The target is a putative gamma-glutamylcyclotransferase from leotiomyceta.

Target sequence: MDSHELSSPSASTELRSPADKMSGQNTCFFYGTLMAPEVFYSVLYGVRIPPKAIRDLHTFTPAILNDHCRHRIRYRDYPAVVPETGYTVRGVYATGLTDDHILKLDRFEGSEYMRVATKVDLMHKVEGREVVREIKDTTVYIFLRHKELDRRSWDFDDFRINKMPMWTRGGLGFGDESRNNSFRND

Starting nanobody, numbered sequentially: QVQLQESGGGLVQAGGSLRLSCAASGSSGTFYRMGWYRQAPGKQRELVAAINVSGDTEYANSVKGRFTISRDNAANTVYLQMNSLKPEDTAVYYCNVREFNLLGEPSSYWGQGTQVTVSS

Predicted starting complex, target first:
Amino acid sequence: MDSHELSSPSASTELRSPADKMSGQNTCFFYGTLMAPEVFYSVLYGVRIPPKAIRDLHTFTPAILNDHCRHRIRYRDYPAVVPETGYTVRGVYATGLTDDHILKLDRFEGSEYMRVATKVDLMHKVEGREVVREIKDTTVYIFLRHKELDRRSWDFDDFRINKMPMWTRGGLGFGDESRNNSFRND
Amino acid sequence: QVQLQESGGGLVQAGGSLRLSCAASGSSGTFYRMGWYRQAPGKQRELVAAINVSGDTEYANSVKGRFTISRDNAANTVYLQMNSLKPEDTAVYYCNVREFNLLGEPSSYWGQGTQVTVSS
Repeated sequence: MDSHELSSPSASTELRSPADKMSGQNTCFFYGTLMAPEVFYSVLYGVRIPPKAIRDLHTFTPAILNDHCRHRIRYRDYPAVVPETGYTVRGVYATGLTDDHILKLDRFEGSEYMRVATKVDLMHKVEGREVVREIKDTTVYIFLRHKELDRRSWDFDDFRINKMPMWTRGGLGFGDESRNNSFRND
Repeated sequence: QVQLQESGGGLVQAGGSLRLSCAASGSSGTFYRMGWYRQAPGKQRELVAAINVSGDTEYANSVKGRFTISRDNAANTVYLQMNSLKPEDTAVYYCNVREFNLLGEPSSYWGQGTQVTVSS
């Protein structure tokens, strides 16, 4: 039997098979706040540290996005990436994303970003050196509001240490405004 | 310092072929990515083709099936075979190579460019 013949309505593939709900076949390249596992899990699962069985559904591999540049955004804790020939962005290639996860990520990123197809070089270290293993097709969130860019670089370690706890409280990965919220409500 | 020597550009009639070469020297190791970009007058520089150390390739849609990128890792040289050339392929073609520097950061180096002109 061909798996595509499950007689769904006119959408032909709207059937929500158990495989679609259980396996994540989507991937994404993350270059900012979602590189922090606690932010990633908060957005997808609503908790900072889910059970190991959930964590094991995902892999994270260092990667390079070519011909793009990462910038700070004025008055924001999170970065922007835009196409820019000759520049590179270090980030992570994440796997195991279901269609539902992608919807949550799209909501979290909001209208400031568009998810687009791209290619990344996967890396690992061999004897202390970075080695490129392969090119992978994936998706990336590209920032759309170029006028709001700041030329200063975005500092992931500063985010992780000083700002991330405010991003992961109270299920803050939902809706356009969740990323832009000041969790400090001062 | 990394030095790039490009060759193979020139004038060719539509439908013809050219082969670009770019030899890289001065690296402490193997370039993880080598490629060709092009820039036509009044346009932004764009990727044409790239190849990594393992031989995986990437092509612009406009050149798929007509252009072939290859590399010789021992010679640190990248090639672009351009067949079935069209007037819209007219541009300056730039070699680009990328390596990890001593701090493990990506470093990018550009050639001076070679003119390819395709006459109708």

All structures and binding outcomes here are computed predictions, not measurements.

## Candidate 1: E99L

The binder is modified through E99L, and its predicted affinity holds steady. Neither glutamate nor leucine at this CDR3 position keeps a stable contact with the target, which may be why the charge makes little difference. The starting design remains the baseline.

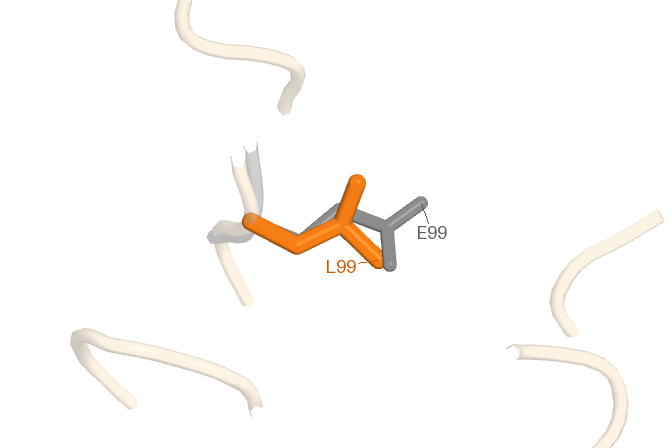
E99L, with no target residue near enough to draw; close-ups show old side chains in gray, new ones in orange and target residues in blue. Only one of the repeated predictions is pictured each time, with dashes for its possible hydrogen bonds; a bond that most other predictions lack is treated as absent in the text.

## Candidate 2: T57L/F100Y

Carrying T57L/F100Y, the binder is predicted to fall far short of the baseline, with no reliable pose. In the baseline, T57 in CDR2 only grazes target I135, while F100 in CDR3 rests against target I64, M123, E130 and V132. A hydroxyl may sit poorly on that largely nonpolar patch, but the edits are not separated. Both are dropped.

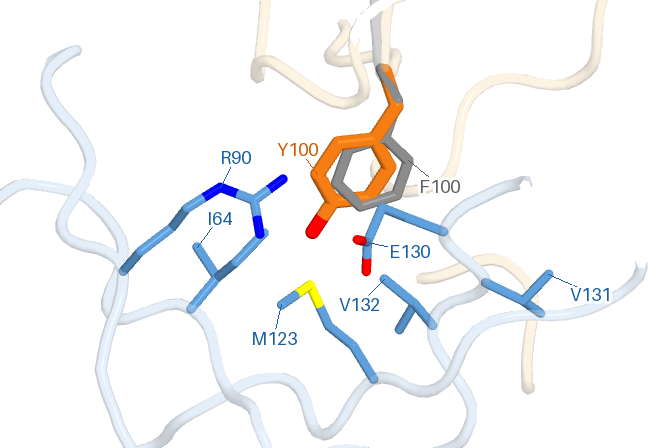
F100Y laid onto the baseline pose, near target I64, M123, E130 and V132.

## Candidate 3: T57A/P106I

The T57A/P106I variant gains predicted affinity and becomes the baseline. In CDR3, P106 lies against target T88, whereas I106 reaches target I64, a plausible hydrophobic pairing. A57 still only brushes target I135, and binder D56 loses its hydrogen bond to that residue's backbone. Neither edit can be credited alone.

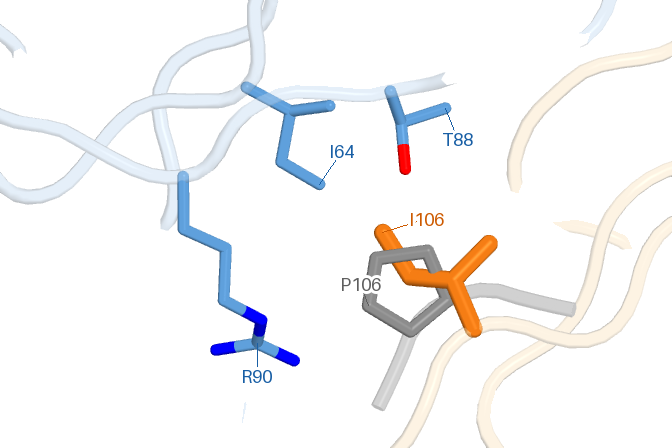
P106I with target I64, T88 and R90.

## Candidate 4: E58M/G104A

Predicted affinity after E58M/G104A is sharply reduced, and the binder cannot be placed with confidence. In the baseline, framework-adjacent E58 lies against target K119, and the backbone of G104 in CDR3 hydrogen-bonds to target R90. Losing an acid beside a lysine could be costly, as could restricting the loop. The baseline stands.

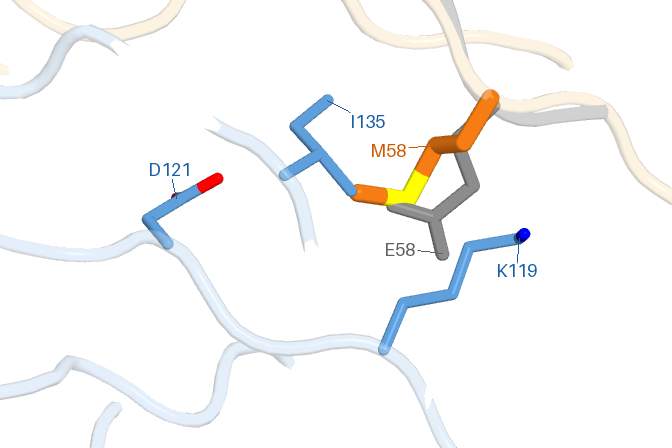
E58M with target K119, D121 and I135.

## Candidate 5: S54V/D56I

With S54V/D56I in CDR2, predicted affinity falls steeply and no dependable pose emerges. Baseline S54 skims target R133, and D56 leans on target I135. Small polar residues often stabilize turns, so branched hydrophobic replacements may distort the loop. Neither edit is kept.

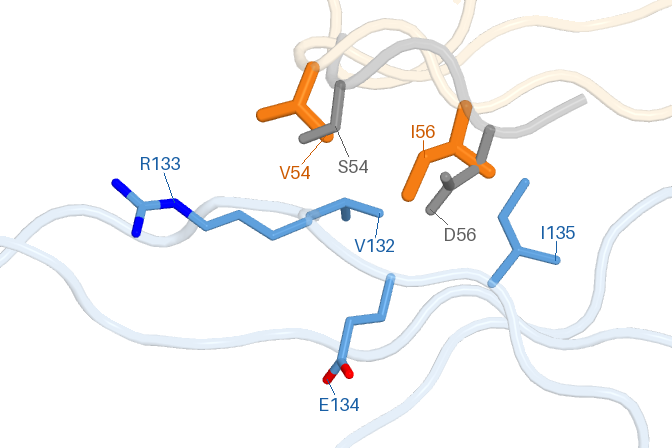
S54V and D56I beside target V132, R133, E134 and I135.

## Candidate 6: R33H/I106P

The binder carrying R33H/I106P greatly underperforms the baseline in predicted binding, and its placement is uncertain. Baseline R33 in CDR1 lies against target N66 and forms a salt bridge with target D121. I106P gives up the contact with target I64 but merely restores the starting residue, making the shorter, mostly neutral H33 the likelier problem. Both edits are discarded.

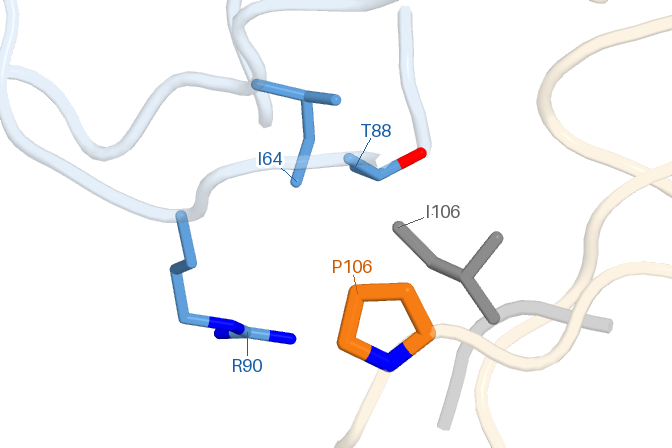
I106P with target I64, T88 and R90.

## Candidate 7: V53L/R98H

The V53L/R98H variant loses predicted affinity. R98 in CDR3 hydrogen-bonds to target N66, pairs with the charge of target D67 and rests on target T88; H98 makes only glancing contacts. Position 53 in CDR2 grazes target V132 either way. New contacts elsewhere with target G86 and R90 apparently fail to compensate, and the baseline stays.

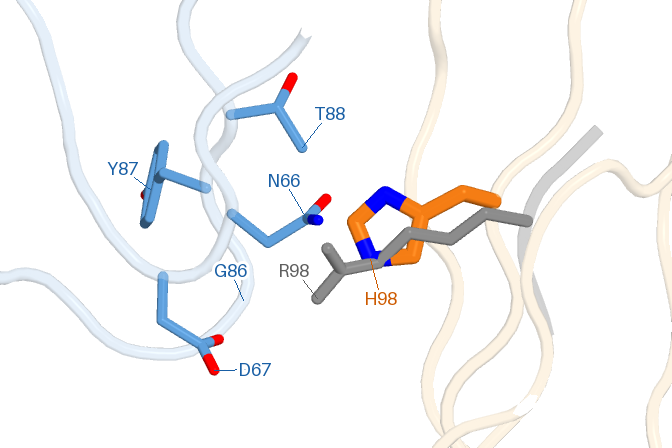
R98H with target N66, D67, G86 and T88.

## Candidate 8: S54Y/E58Y/R98T

Predicted affinity after S54Y/E58Y/R98T is greatly reduced, with no trustworthy pose. Threonine cannot reproduce the salt bridge from binder R98 to target D67, and the tyrosines add bulk beside target R133 and K119. Any of these could contribute, and none is carried forward.

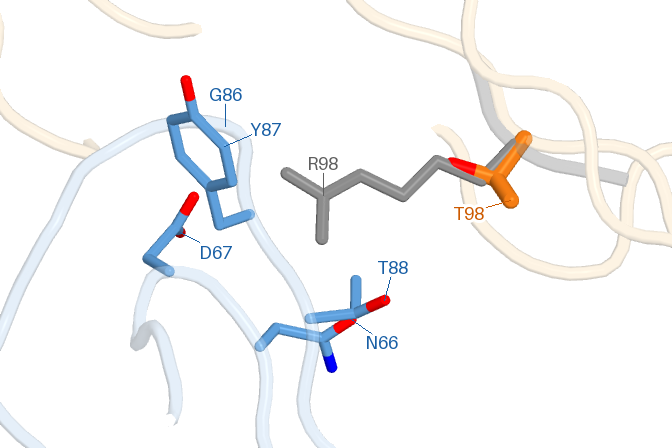
R98T laid onto the baseline pose, near target N66, D67 and T88.

## Candidate 9: E99L/F100L/G104A

CDR3 is modified through E99L/F100L/G104A, and predicted affinity rises, making this the baseline. L100 keeps the contact with target M123 but trades target I64 and V132 for E130 and V131. A104 retains the backbone bond to target R90 and also touches target E130, while L99 stays off the interface. Binder Y32, R98 and L102 gain contacts with target N66, G86 and R129, respectively.

The loop may settle better as a whole, though no edit is isolated. Since alanine is tolerated at 104, E58M becomes the stronger suspect in candidate 4.

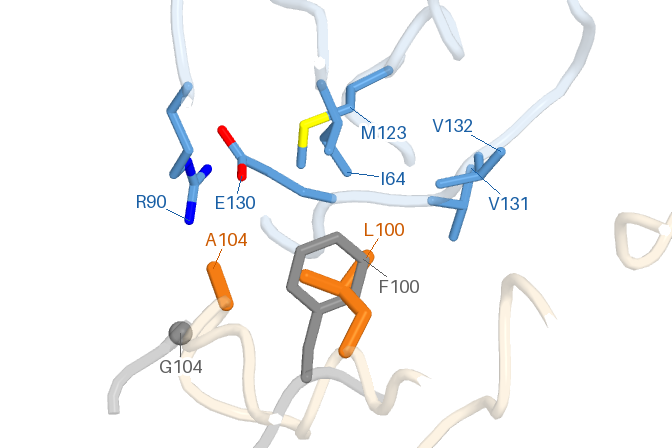
F100L and G104A with target R90, M123, E130 and V131.

## Candidate 10: E58Y/R98S/L100N

Carrying E58Y/R98S/L100N, the binder is predicted to trail the baseline by a wide margin. Y58 still meets target K119, but S98 loses all of the arginine's steady contacts. Polar N100 leaves target M123 and scarcely reaches target E130, and binder A104 loses its bond to target R90. CDR3 appears to let go at several points, and the baseline is retained.

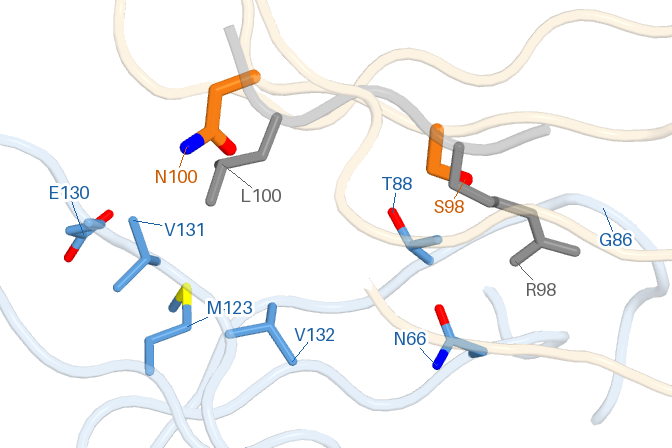
R98S and L100N with target N66, T88, M123 and E130.

## Candidate 11: V53I/L102M/E105P

The V53I/L102M/E105P variant loses predicted affinity and is set aside. In CDR3, M102 gives up the leucine's contact with target R129, and P105 loses the glutamate's light touch on target R90. I53, like valine, only brushes target V132. Proline may reshape the loop, offsetting gains such as the renewed salt bridge from binder R33 to target D121.

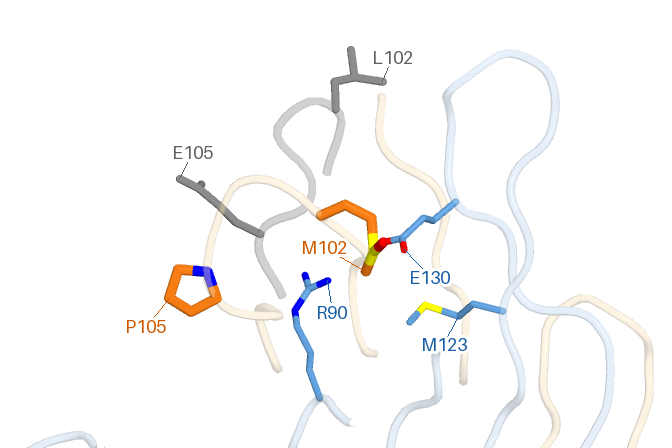
L102M and E105P near target R90, M123 and E130, with the old binder laid onto the new pose.

## Candidate 12: N52I

Predicted affinity after N52I is improved, and this candidate becomes the baseline. N52 in CDR2 contacts only target I135, whereas I52 lies along the target strand from V132 to I135. A branched hydrophobic side chain plausibly suits the valine and isoleucine there. Binder R33 regains its salt bridge to target D121, and binder D56 its bond to the backbone of target I135, although binder Y32 loses its bond to target N66.

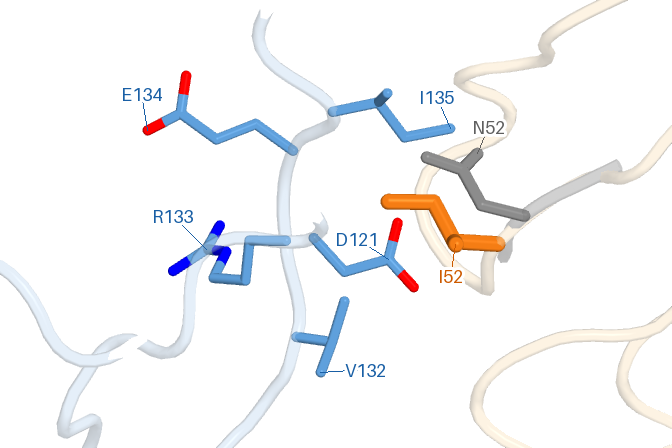
N52I with target D121 and V132 through I135.

## Candidate 13: S28T/L100F/A104G

With S28T/L100F/A104G, predicted affinity holds steady, so the baseline stays. Position 28 in CDR1 has no lasting target contact in either form. F100 adds target I64 and V132 to the leucine's contact with target M123. G104 keeps the bond to target R90, as expected for an interaction made through the backbone.

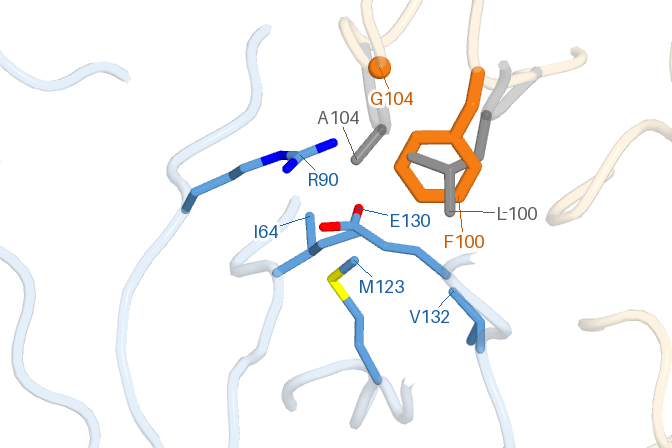
L100F and A104G with target I64, R90, M123 and V132.

## Candidate 14: L100F

The binder carrying L100F alone matches the baseline in predicted binding and is not adopted. The ring again spans target I64, M123 and V132, while binder R98 loses some packing against target N66. The wider contact brings no clear benefit, suggesting that either hydrophobic residue serves here.

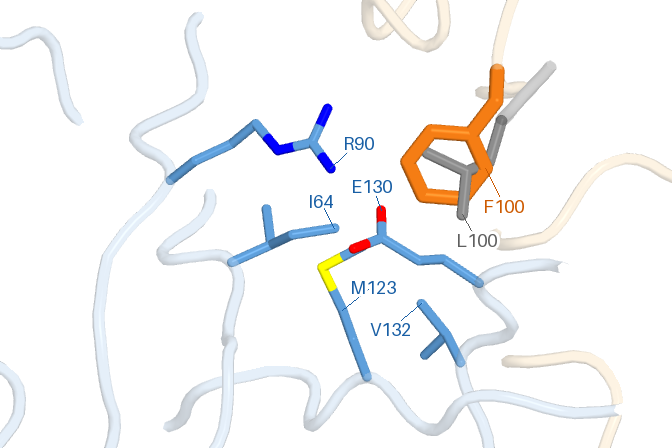
L100F with target I64, M123, E130 and V132.

## Candidate 15: D56R/A57L

The D56R/A57L variant loses predicted affinity and is not kept. R56 still leans on target I135 but lacks the aspartate's hydrogen bond to its backbone, a possible cause. L57 touches the same residue as lightly as alanine does. A pose survives with L57, which shifts suspicion in candidate 2 toward F100Y.

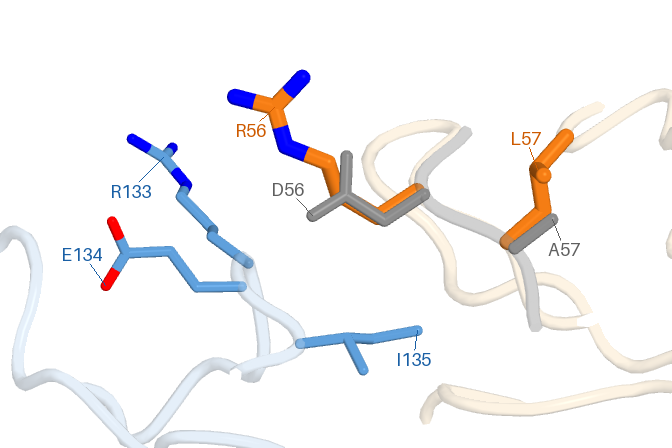
D56R and A57L with target R133, E134 and I135.

## Candidate 16: R33E/S108G

Predicted affinity after R33E/S108G is severely reduced, with no credible pose. E33 puts a negative charge where arginine pairs with target D121, so repulsion is a likely explanation. Baseline S108 in CDR3 only skims target G86, though glycine could also loosen the loop. The baseline is unchanged.

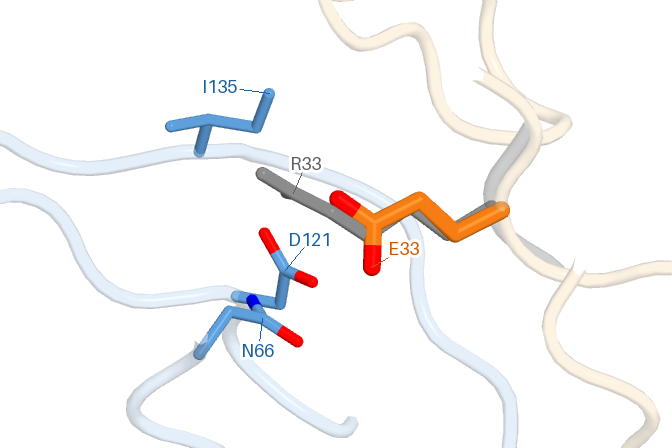
R33E laid onto the baseline pose, near target N66, D121 and I135.

## Candidate 17: R98Y/L102M

The binder is modified through R98Y/L102M, and predicted affinity falls. Y98 hydrogen-bonds to target D67 and rests on target G86 and T88, but lacks the arginine's salt bridge and its bond to target N66. M102 preserves the contact with target R129, while framework R45 loses its hold on target T85. A neutral hydrogen bond seems an incomplete substitute for the charge pair, and both edits are dropped.

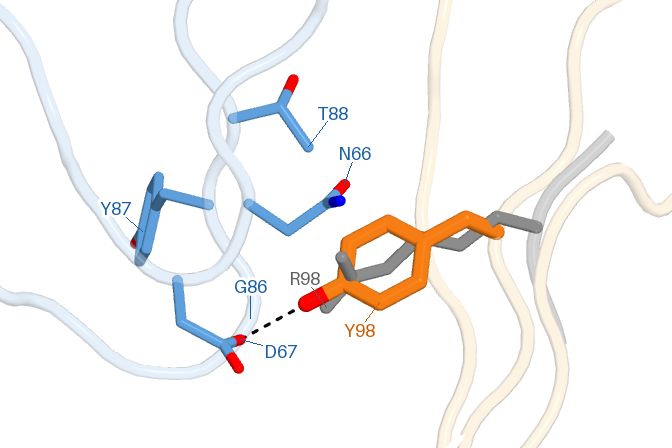
R98Y with target N66, D67, G86 and T88.

## Candidate 18: R33L/R98V/A104M

Carrying R33L/R98V/A104M, the binder is predicted to do far worse than the baseline, and its pose is unresolved. Nonpolar L33 and V98 cannot form the salt bridges to target D121 and D67, which probably accounts for much of the loss. M104 also adds bulk near target R90. The baseline stands.

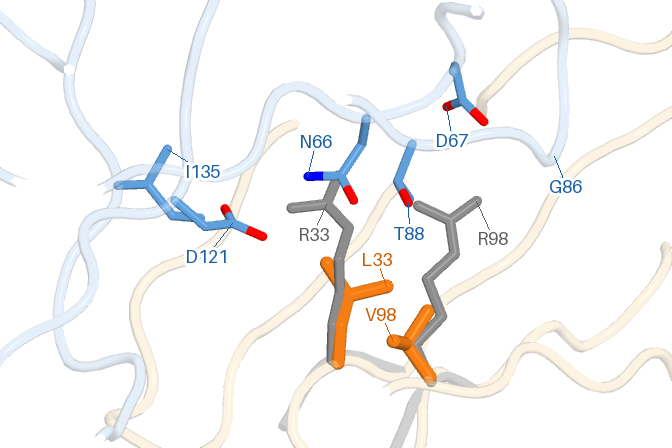
R33L and R98V laid onto the baseline pose, near target N66, D67, T88 and D121.

## What the target favors

The best design is candidate 12, which carries N52I/T57A/E99L/F100L/G104A/P106I. It is predicted to bind far better than the starting nanobody, with a confidently modelled interface.

Final sequence: QVQLQESGGGLVQAGGSLRLSCAASGSSGTFYRMGWYRQAPGKQRELVAAIIVSGDAEYANSVKGRFTISRDNAANTVYLQMNSLKPEDTAVYYCNVRLLNLLAEISSYWGQGTQVTVSS

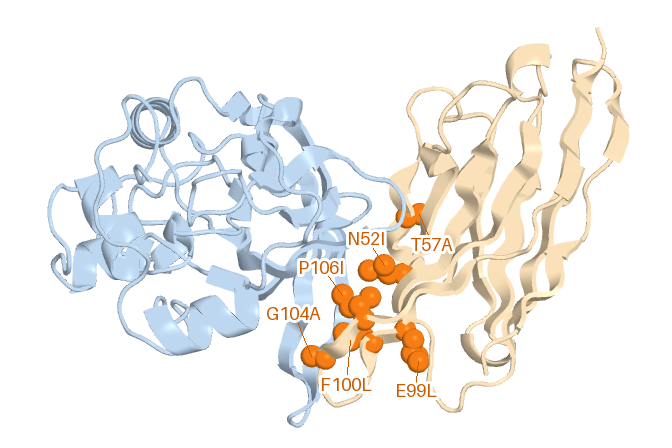
The final complex, with the target in pale blue, the binder in pale orange and side chains that differ from the start as orange spheres.

The predictions favor arginines at binder positions 33 and 98, facing target D121 and D67 and both touching target N66. Every candidate replacing either does worse, though always alongside other edits.

They also favor hydrophobic side chains on the neighboring surface. Binder I52 along target V132 to I135 is the only gain traced to a single edit. Leucine or phenylalanine at binder position 100 covers target M123, while binder I106 and Y32 meet target I64, and binder L102 meets target R129. Glycine or alanine at 104 preserves the backbone bond to target R90.

Binder S54, D56 and E58 are best left in place, beside target R133, I135 and K119. Framework Y37, R45 and W110 gather around target T85 and remain untested, while binder positions 28 and 99 appear tolerant. The predictions argue against removing or reversing either arginine's charge and, less firmly, against polar groups at 100 or bulky replacements at 54, 56 and 58.